# Nanobody design against a HicA family toxin

The target is a bacterial HicA family toxin from a type II toxin-antitoxin system.

Target sequence: MSSLPAVTGQRLIKALRKIGFEVIRKKGSHNFLQHPDGRCTVVPVHSGETIGRGLLAQIIRDCETSVEEIKRLL

Starting nanobody, numbered sequentially along the chain: EVQLVESGGGLVQAGGSLRLSCAASGFTSDDLLEGWYRQAPGKQRVVVASIIFGVNINYPDSVKGRFTISRDNAKNTVYLQMNSLKPEDTAVYYCAKKGLDPFAPPHWGQGTQVTVSS

Backbone model:
Amino acid sequence: MSSLPAVTGQRLIKALRKIGFEVIRKKGSHNFLQHPDGRCTVVPVHSGETIGRGLLAQIIRDCETSVEEIKRLL
Amino acid sequence: EVQLVESGGGLVQAGGSLRLSCAASGFTSDDLLEGWYRQAPGKQRVVVASIIFGVNINYPDSVKGRFTISRDNAKNTVYLQMNSLKPEDTAVYYCAKKGLDPFAPPHWGQGTQVTVSS
């Protein structure tokens, strides 16, 4: 089992785009992402800050992906 | 605290119409991604309509011009008007909502069956 990576919101969005998610709306720092199959999540983007581990875990669950897949796509 | 209940599914002949409803309870946020999704047997679930924050409406080409999503804010209800139905539209239809809170997961309804016969 791999530990959660330290990743910024921008880097995470780039990784999620590689598996079919797109940013469909932005409100403040919050980016709404949706996949054509209906999976969706919210990724906050703050310059230079990594996403908290609890939030990263929730985003991975929302996207129905894995830590291993996200690490490979970063 | 949030519950989504779909209704309005059923059996209809090709060329007919149905209107699905998604009634929400315990949900009061205005900043929502709201959508209708369908899953046919043996296939992946796909989006068929979405409303983003009550203003941006999107449809895939397969239903564009035939399906219309709308929202009644006073009733906290989202609708899917389905016209010119085809057998290929047969599926379980789900509504879902996702708010701004990144820690809150998307909420899904139980699904309603739509069957289109020739």

All structures and effects of sequence changes described here are computed predictions, not measurements.

## CDR3 and its neighbors

The first variant combines L33S, L100Y, F103Y and P106H. In the starting design, its parent, L33 and L100 share target F32, F103 lies against target G54 and L55, and P106 meets target C40 and D62. The calculation has no clear preference, so the parent stays. The binder shifts: S33 and H106 only graze the target, while Y100 gains a backbone hydrogen bond with target H30. Gains and losses may cancel.

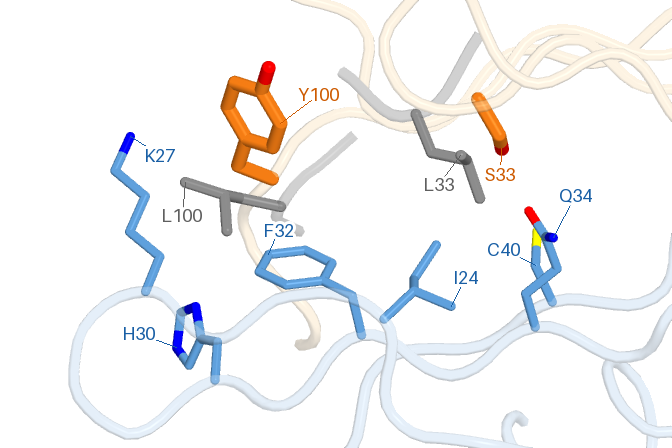
L100Y and L33S near target I24, H30, F32 and C40, with old side chains gray, new ones orange and target residues blue. Only one of the repeated predictions is pictured each time, with dashes for its possible hydrogen bonds; the text follows the consensus of the predictions, so the two can differ.

G99L and F103T replace a glycine that brushes target F32 and V42 and the ring on target L55. This variant is neither favored nor disfavored, and is not kept. Both new residues contribute little contact, but in a shifted pose binder L33 reaches target T41 and V42, perhaps compensating.

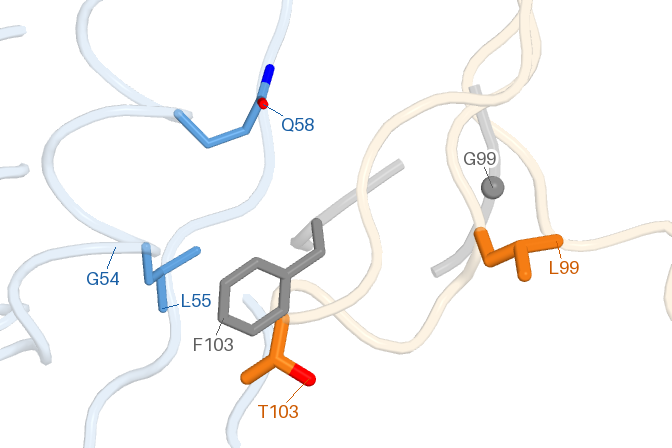
F103T and G99L with target G54, L55 and Q58.

D31Y replaces an aspartate salt-bridged to target K27, and P102F a proline nestled against target H30, V42 and L55. The calculation disfavors the pair. It cannot place the binder reliably, so contacts offer no explanation.

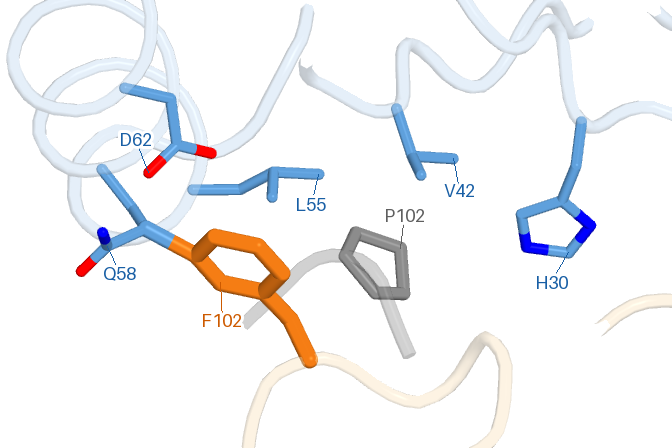
P102F with target H30, V42 and L55.

D31T, F53S, L100M and F103D alter residues that together cover target R25, K27, H30, F32, G54 and L55. The set is disfavored, and its position on the target is uncertain. Trading two aromatic rings for small polar groups may sacrifice too much nonpolar contact.

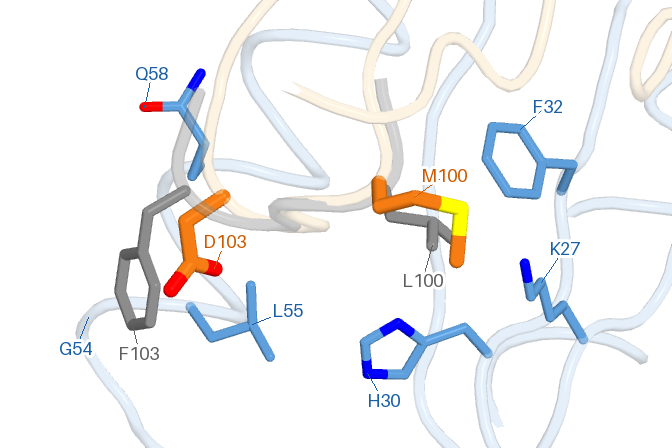
L100M and F103D, overlaid on the parent's pose, with target H30, F32 and L55.

Next come D31S, S50T, K98F and G99D. In the parent, D31 pairs with target K27 and K98 runs along target C40, T41 and V42, while G99 makes slight contact and S50 nothing consistent. The calculation disfavors this variant. No dependable pose emerges, and no single change can be blamed.

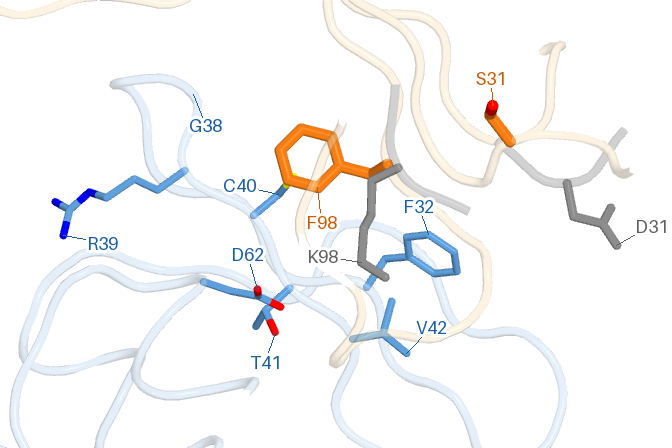
K98F and D31S, overlaid on the parent's pose, with target C40, T41, V42 and D62.

## The CDRs along the target's strands

I52F and F53L move the aromatic ring one place along CDR2. Beforehand, I52 touches target I24 and R25, and F53 touches target R25, K27 and F32. The calculation rates the variant about level with the parent, which is retained. L53 keeps little contact, but F52 takes over target R25 and F32, suggesting that one ring can stand in for the other.

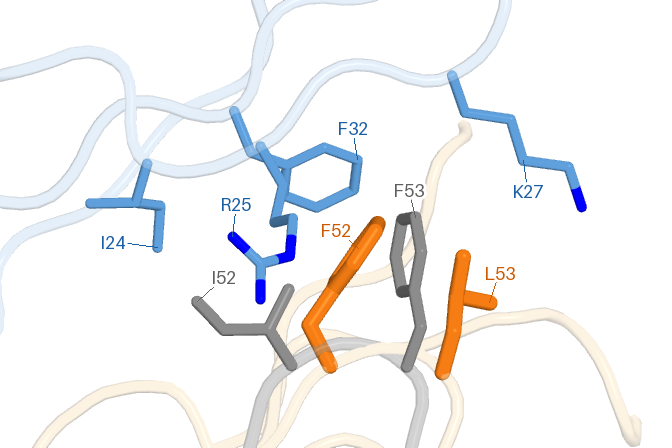
I52F and F53L with target I24, R25, K27 and F32.

L32F enlarges a CDR1 residue with no consistent target contact, while L100A trims one resting on target H30 and F32. The pair is strongly favored and becomes the parent. Binder F32 now lies against target I24, F32, C40 and V42, and A100 still touches target F32. The ring probably buries this nonpolar patch, and alanine may make room, though neither change is tested alone. The gain comes despite losing the salt bridge to target K27 and a hydrogen bond to target Q34.

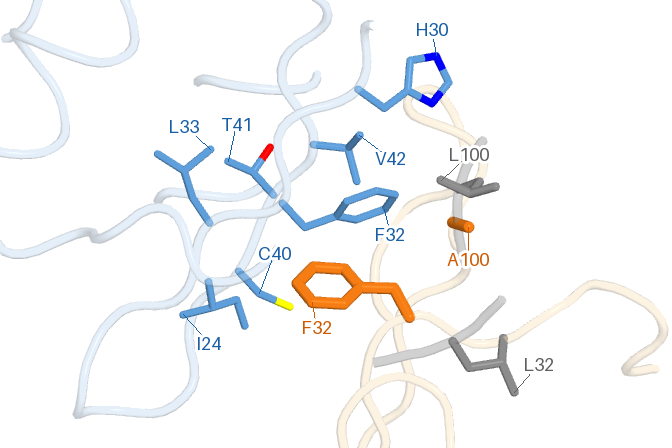
L32F and L100A with target I24, H30, F32, C40 and V42.

On this parent, F53L, V55R, A100L and F103W are combined. F53 and A100 share target F32, F103 meets target L55, and V55 has no regular partner. The calculation strongly disfavors the combination. L53 loses target F32, binder F32 loses target I24, and R55 finds nothing to hold. Removing the ring at 53 or restoring bulk at 100 could disturb the aromatic cluster.

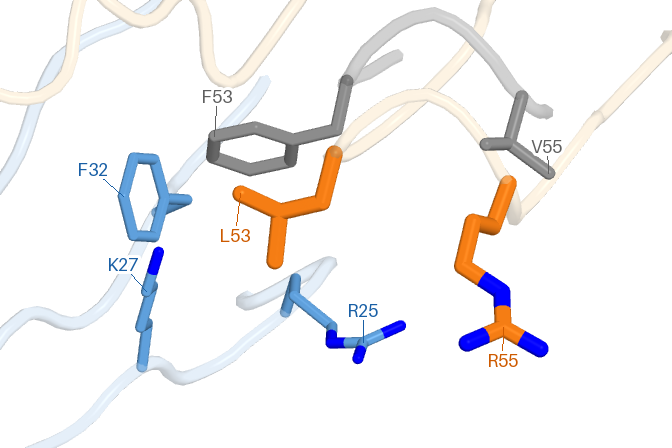
F53L and V55R with target R25, K27 and F32.

## CDR2 and the tip of CDR3

F53Y adds a hydroxyl to the ring against target R25, K27 and F32, and P102M puts a flexible chain where proline meets target H30, V42 and L55. This variant is heavily disfavored. Without a trustworthy pose, the cause remains open.

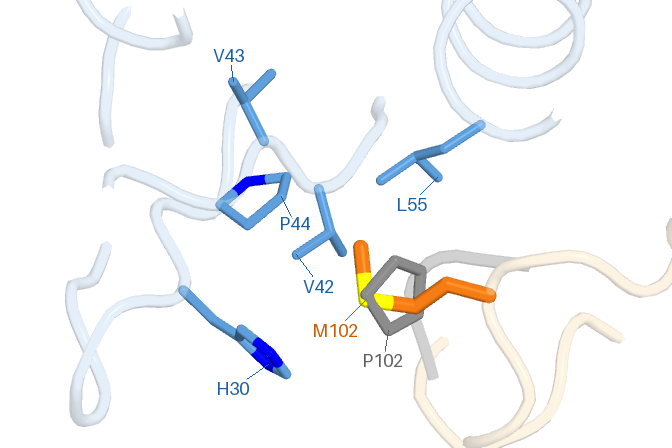
P102M with target H30, V42, P44 and L55.

Another variant carries I52V, N58T, F103Y and P105G. In the parent, I52 touches target I24, F103 touches target L55, P105 skims target Q58 and D62, and N58 makes no lasting contact. The calculation favors it, and all four changes are carried forward. Y103 stays on target L55, V52 and T58 touch lightly, and G105 has no stable partner. The binder shifts, bringing its F32 to target T41 and framework V46 and V47 to target E64 and G38, respectively. The benefit may come from this reseating rather than any one side chain.

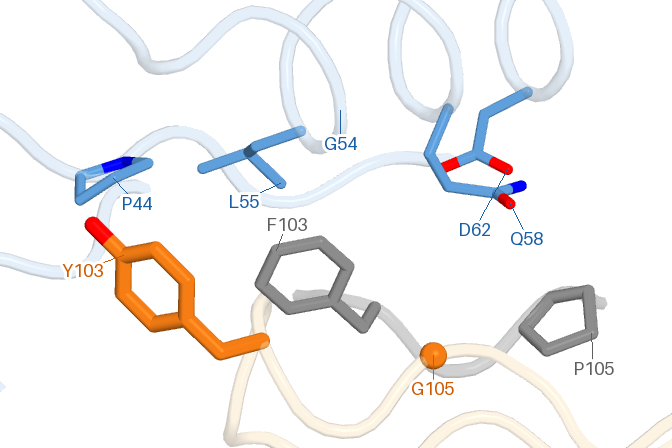
F103Y and P105G with target P44, L55, Q58 and D62.

N56Q lengthens a residue hydrogen-bonded to target Q34, while P102S replaces the proline now held by target H30, V42, P44 and L55. The result is strongly disfavored. Q56 keeps the hydrogen bond, but S102 disengages and A100 loses its backbone bond with target H30. Proline's loss is the likelier cause, and new polar contacts with target K27, H30 and Q34 do not rescue the variant.

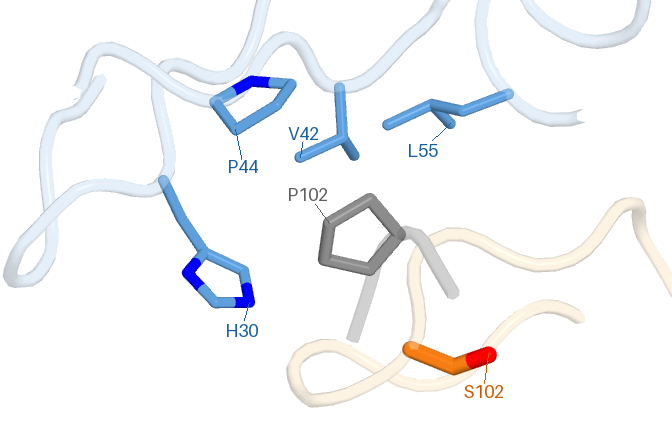
P102S with target H30, V42, P44 and L55.

N56T and P102W revisit the same hydrogen bond and proline site. The calculation disfavors them by a wide margin. T56 only brushes target Q34. W102 spreads over target K27, H30, F32 and V42 but leaves P44 and L55, and A100 loses its hold on target H30 and F32. Proline's compact shape and backbone rigidity may matter more than hydrophobic size.

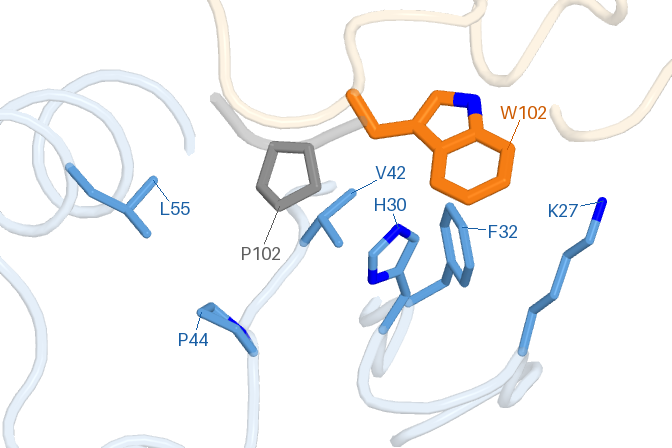
P102W with target K27, H30, F32, V42, P44 and L55.

## The loops around target F32 and C40

L33Y and A100E accompany the reversions V52I and T58N. Binder L33 rests on target C40, A100 engages target H30 and F32, and V52 and T58 both graze target Q34. This combination is strongly disfavored. Y33 keeps target C40, and E100 adds a salt bridge to target K27, yet framework packing against target R39 and E64 disappears, as does N56's hydrogen bond. The larger side chains may compromise the wider fit.

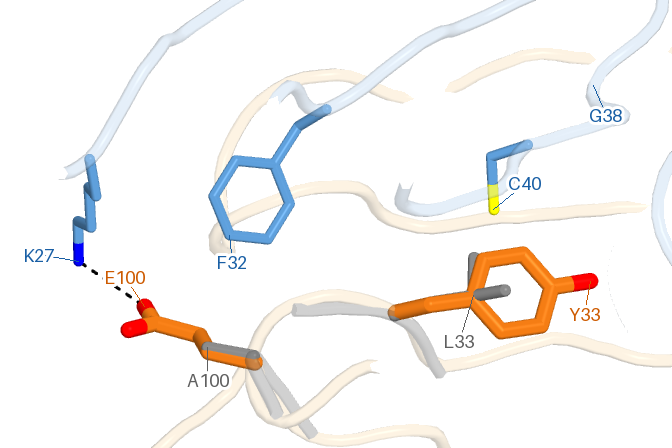
A100E and L33Y with target K27, F32, G38 and C40.

F32M replaces the ring on target F32, C40 and T41, and S50T adds a methyl to a serine hydrogen-bonded to the backbone of target G38. The calculation greatly favors the parent over this variant. T50 preserves that bond and adds contacts, whereas M32 makes none consistently. Loss of the ring is the probable cause, even though binder L33 moves onto target F32 and V42.

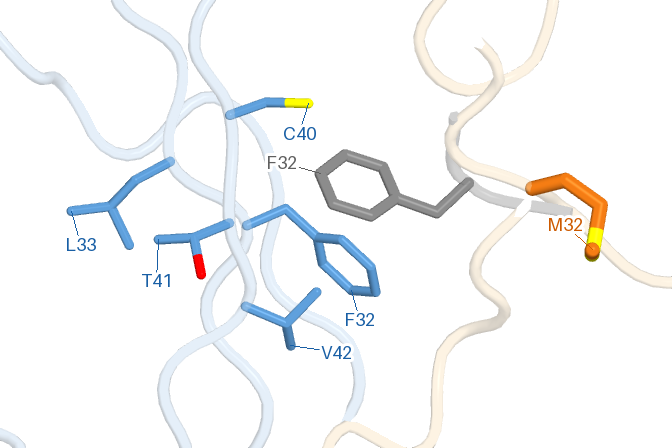
F32M with target F32, C40, T41 and V42.

L33Y, V52F, F53L and P102A span all three CDRs. The old residues contact target C40 (L33 and, lightly, V52), target I24, R25 and F32 (F53), and the site between target H30 and L55 (P102). The variant is sharply disfavored. Its placement is too uncertain to interpret, though the outcome matches the other replacements of P102.

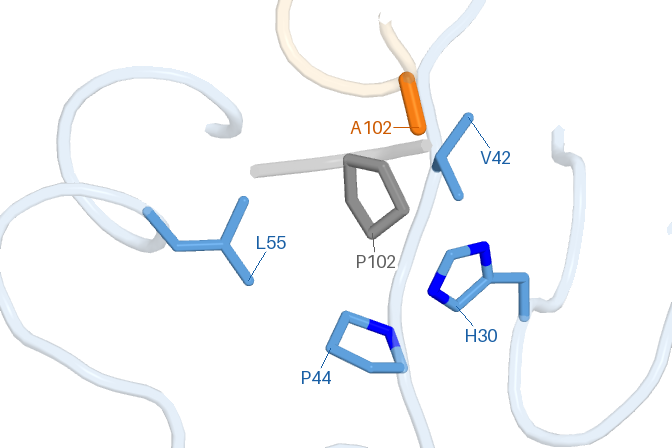
P102A with target H30, V42, P44 and L55.

F32Y and F53Y add hydroxyls to two rings touching target F32. With them come Y59L, at a glancing contact with target P36 and D37, and Y103M, on target L55. The calculation strongly disfavors the set. M103 still reaches target L55, but the pose shifts, Y32 and L59 lack steady contact, and Y53 lies on target K27 instead. The nonpolar patch may accommodate hydroxyls poorly, although the changes cannot be separated.

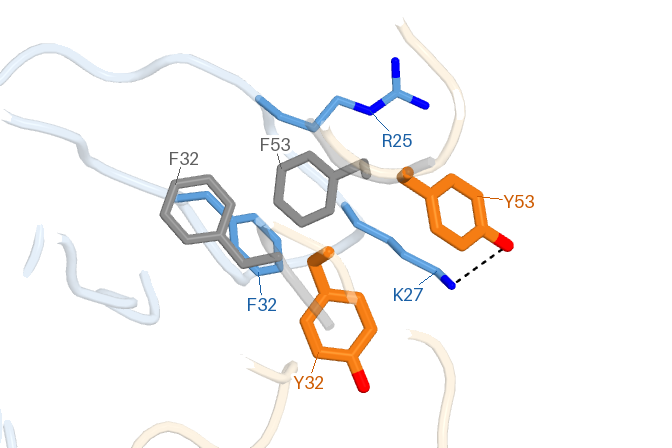
F53Y and F32Y with target R25, K27 and F32, the parent overlaid on the variant's pose.

## The whole interface

The best design carries L32F, I52V, N58T, L100A, F103Y and P105G. It is strongly favored over the starting nanobody, and its interface is predicted with moderate confidence.

Final sequence: EVQLVESGGGLVQAGGSLRLSCAASGFTSDDFLEGWYRQAPGKQRVVVASIVFGVNITYPDSVKGRFTISRDNAKNTVYLQMNSLKPEDTAVYYCAKKGADPYAGPHWGQGTQVTVSS

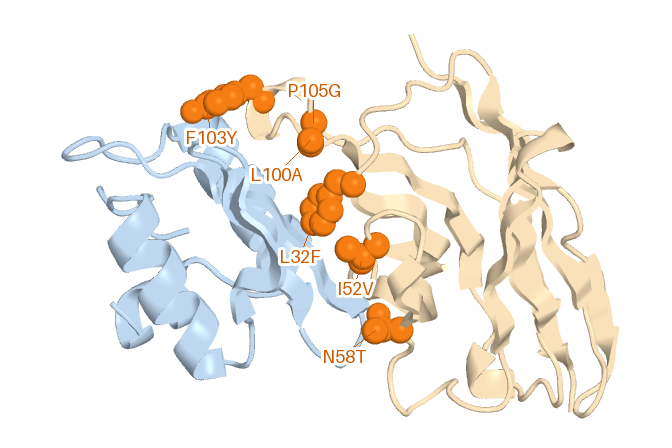
The final complex, with the target pale blue, the binder pale orange and side chains that differ from the start as orange spheres.

The predictions favor close nonpolar coverage of the target's strands. That means phenylalanine at binder position 32 against target F32, C40 and T41, phenylalanine at 53 against target I24, R25 and F32, and a small alanine at 100. They also favor proline at 102, among target H30, V42, P44 and L55: every variant replacing it is disfavored, though each carries other changes. Position 103, tyrosine against target L55, appears more tolerant. Around this core, S50 and N56 supply hydrogen bonds to target G38 and Q34, and framework V46 and V47 extend the contact.

The predictions argue against methionine at 32, hydroxyls on the rings at 32 and 53, and renewed bulk at 100, all judged from combined changes. Extra salt bridges to target K27 do not appear to make up for lost nonpolar fit.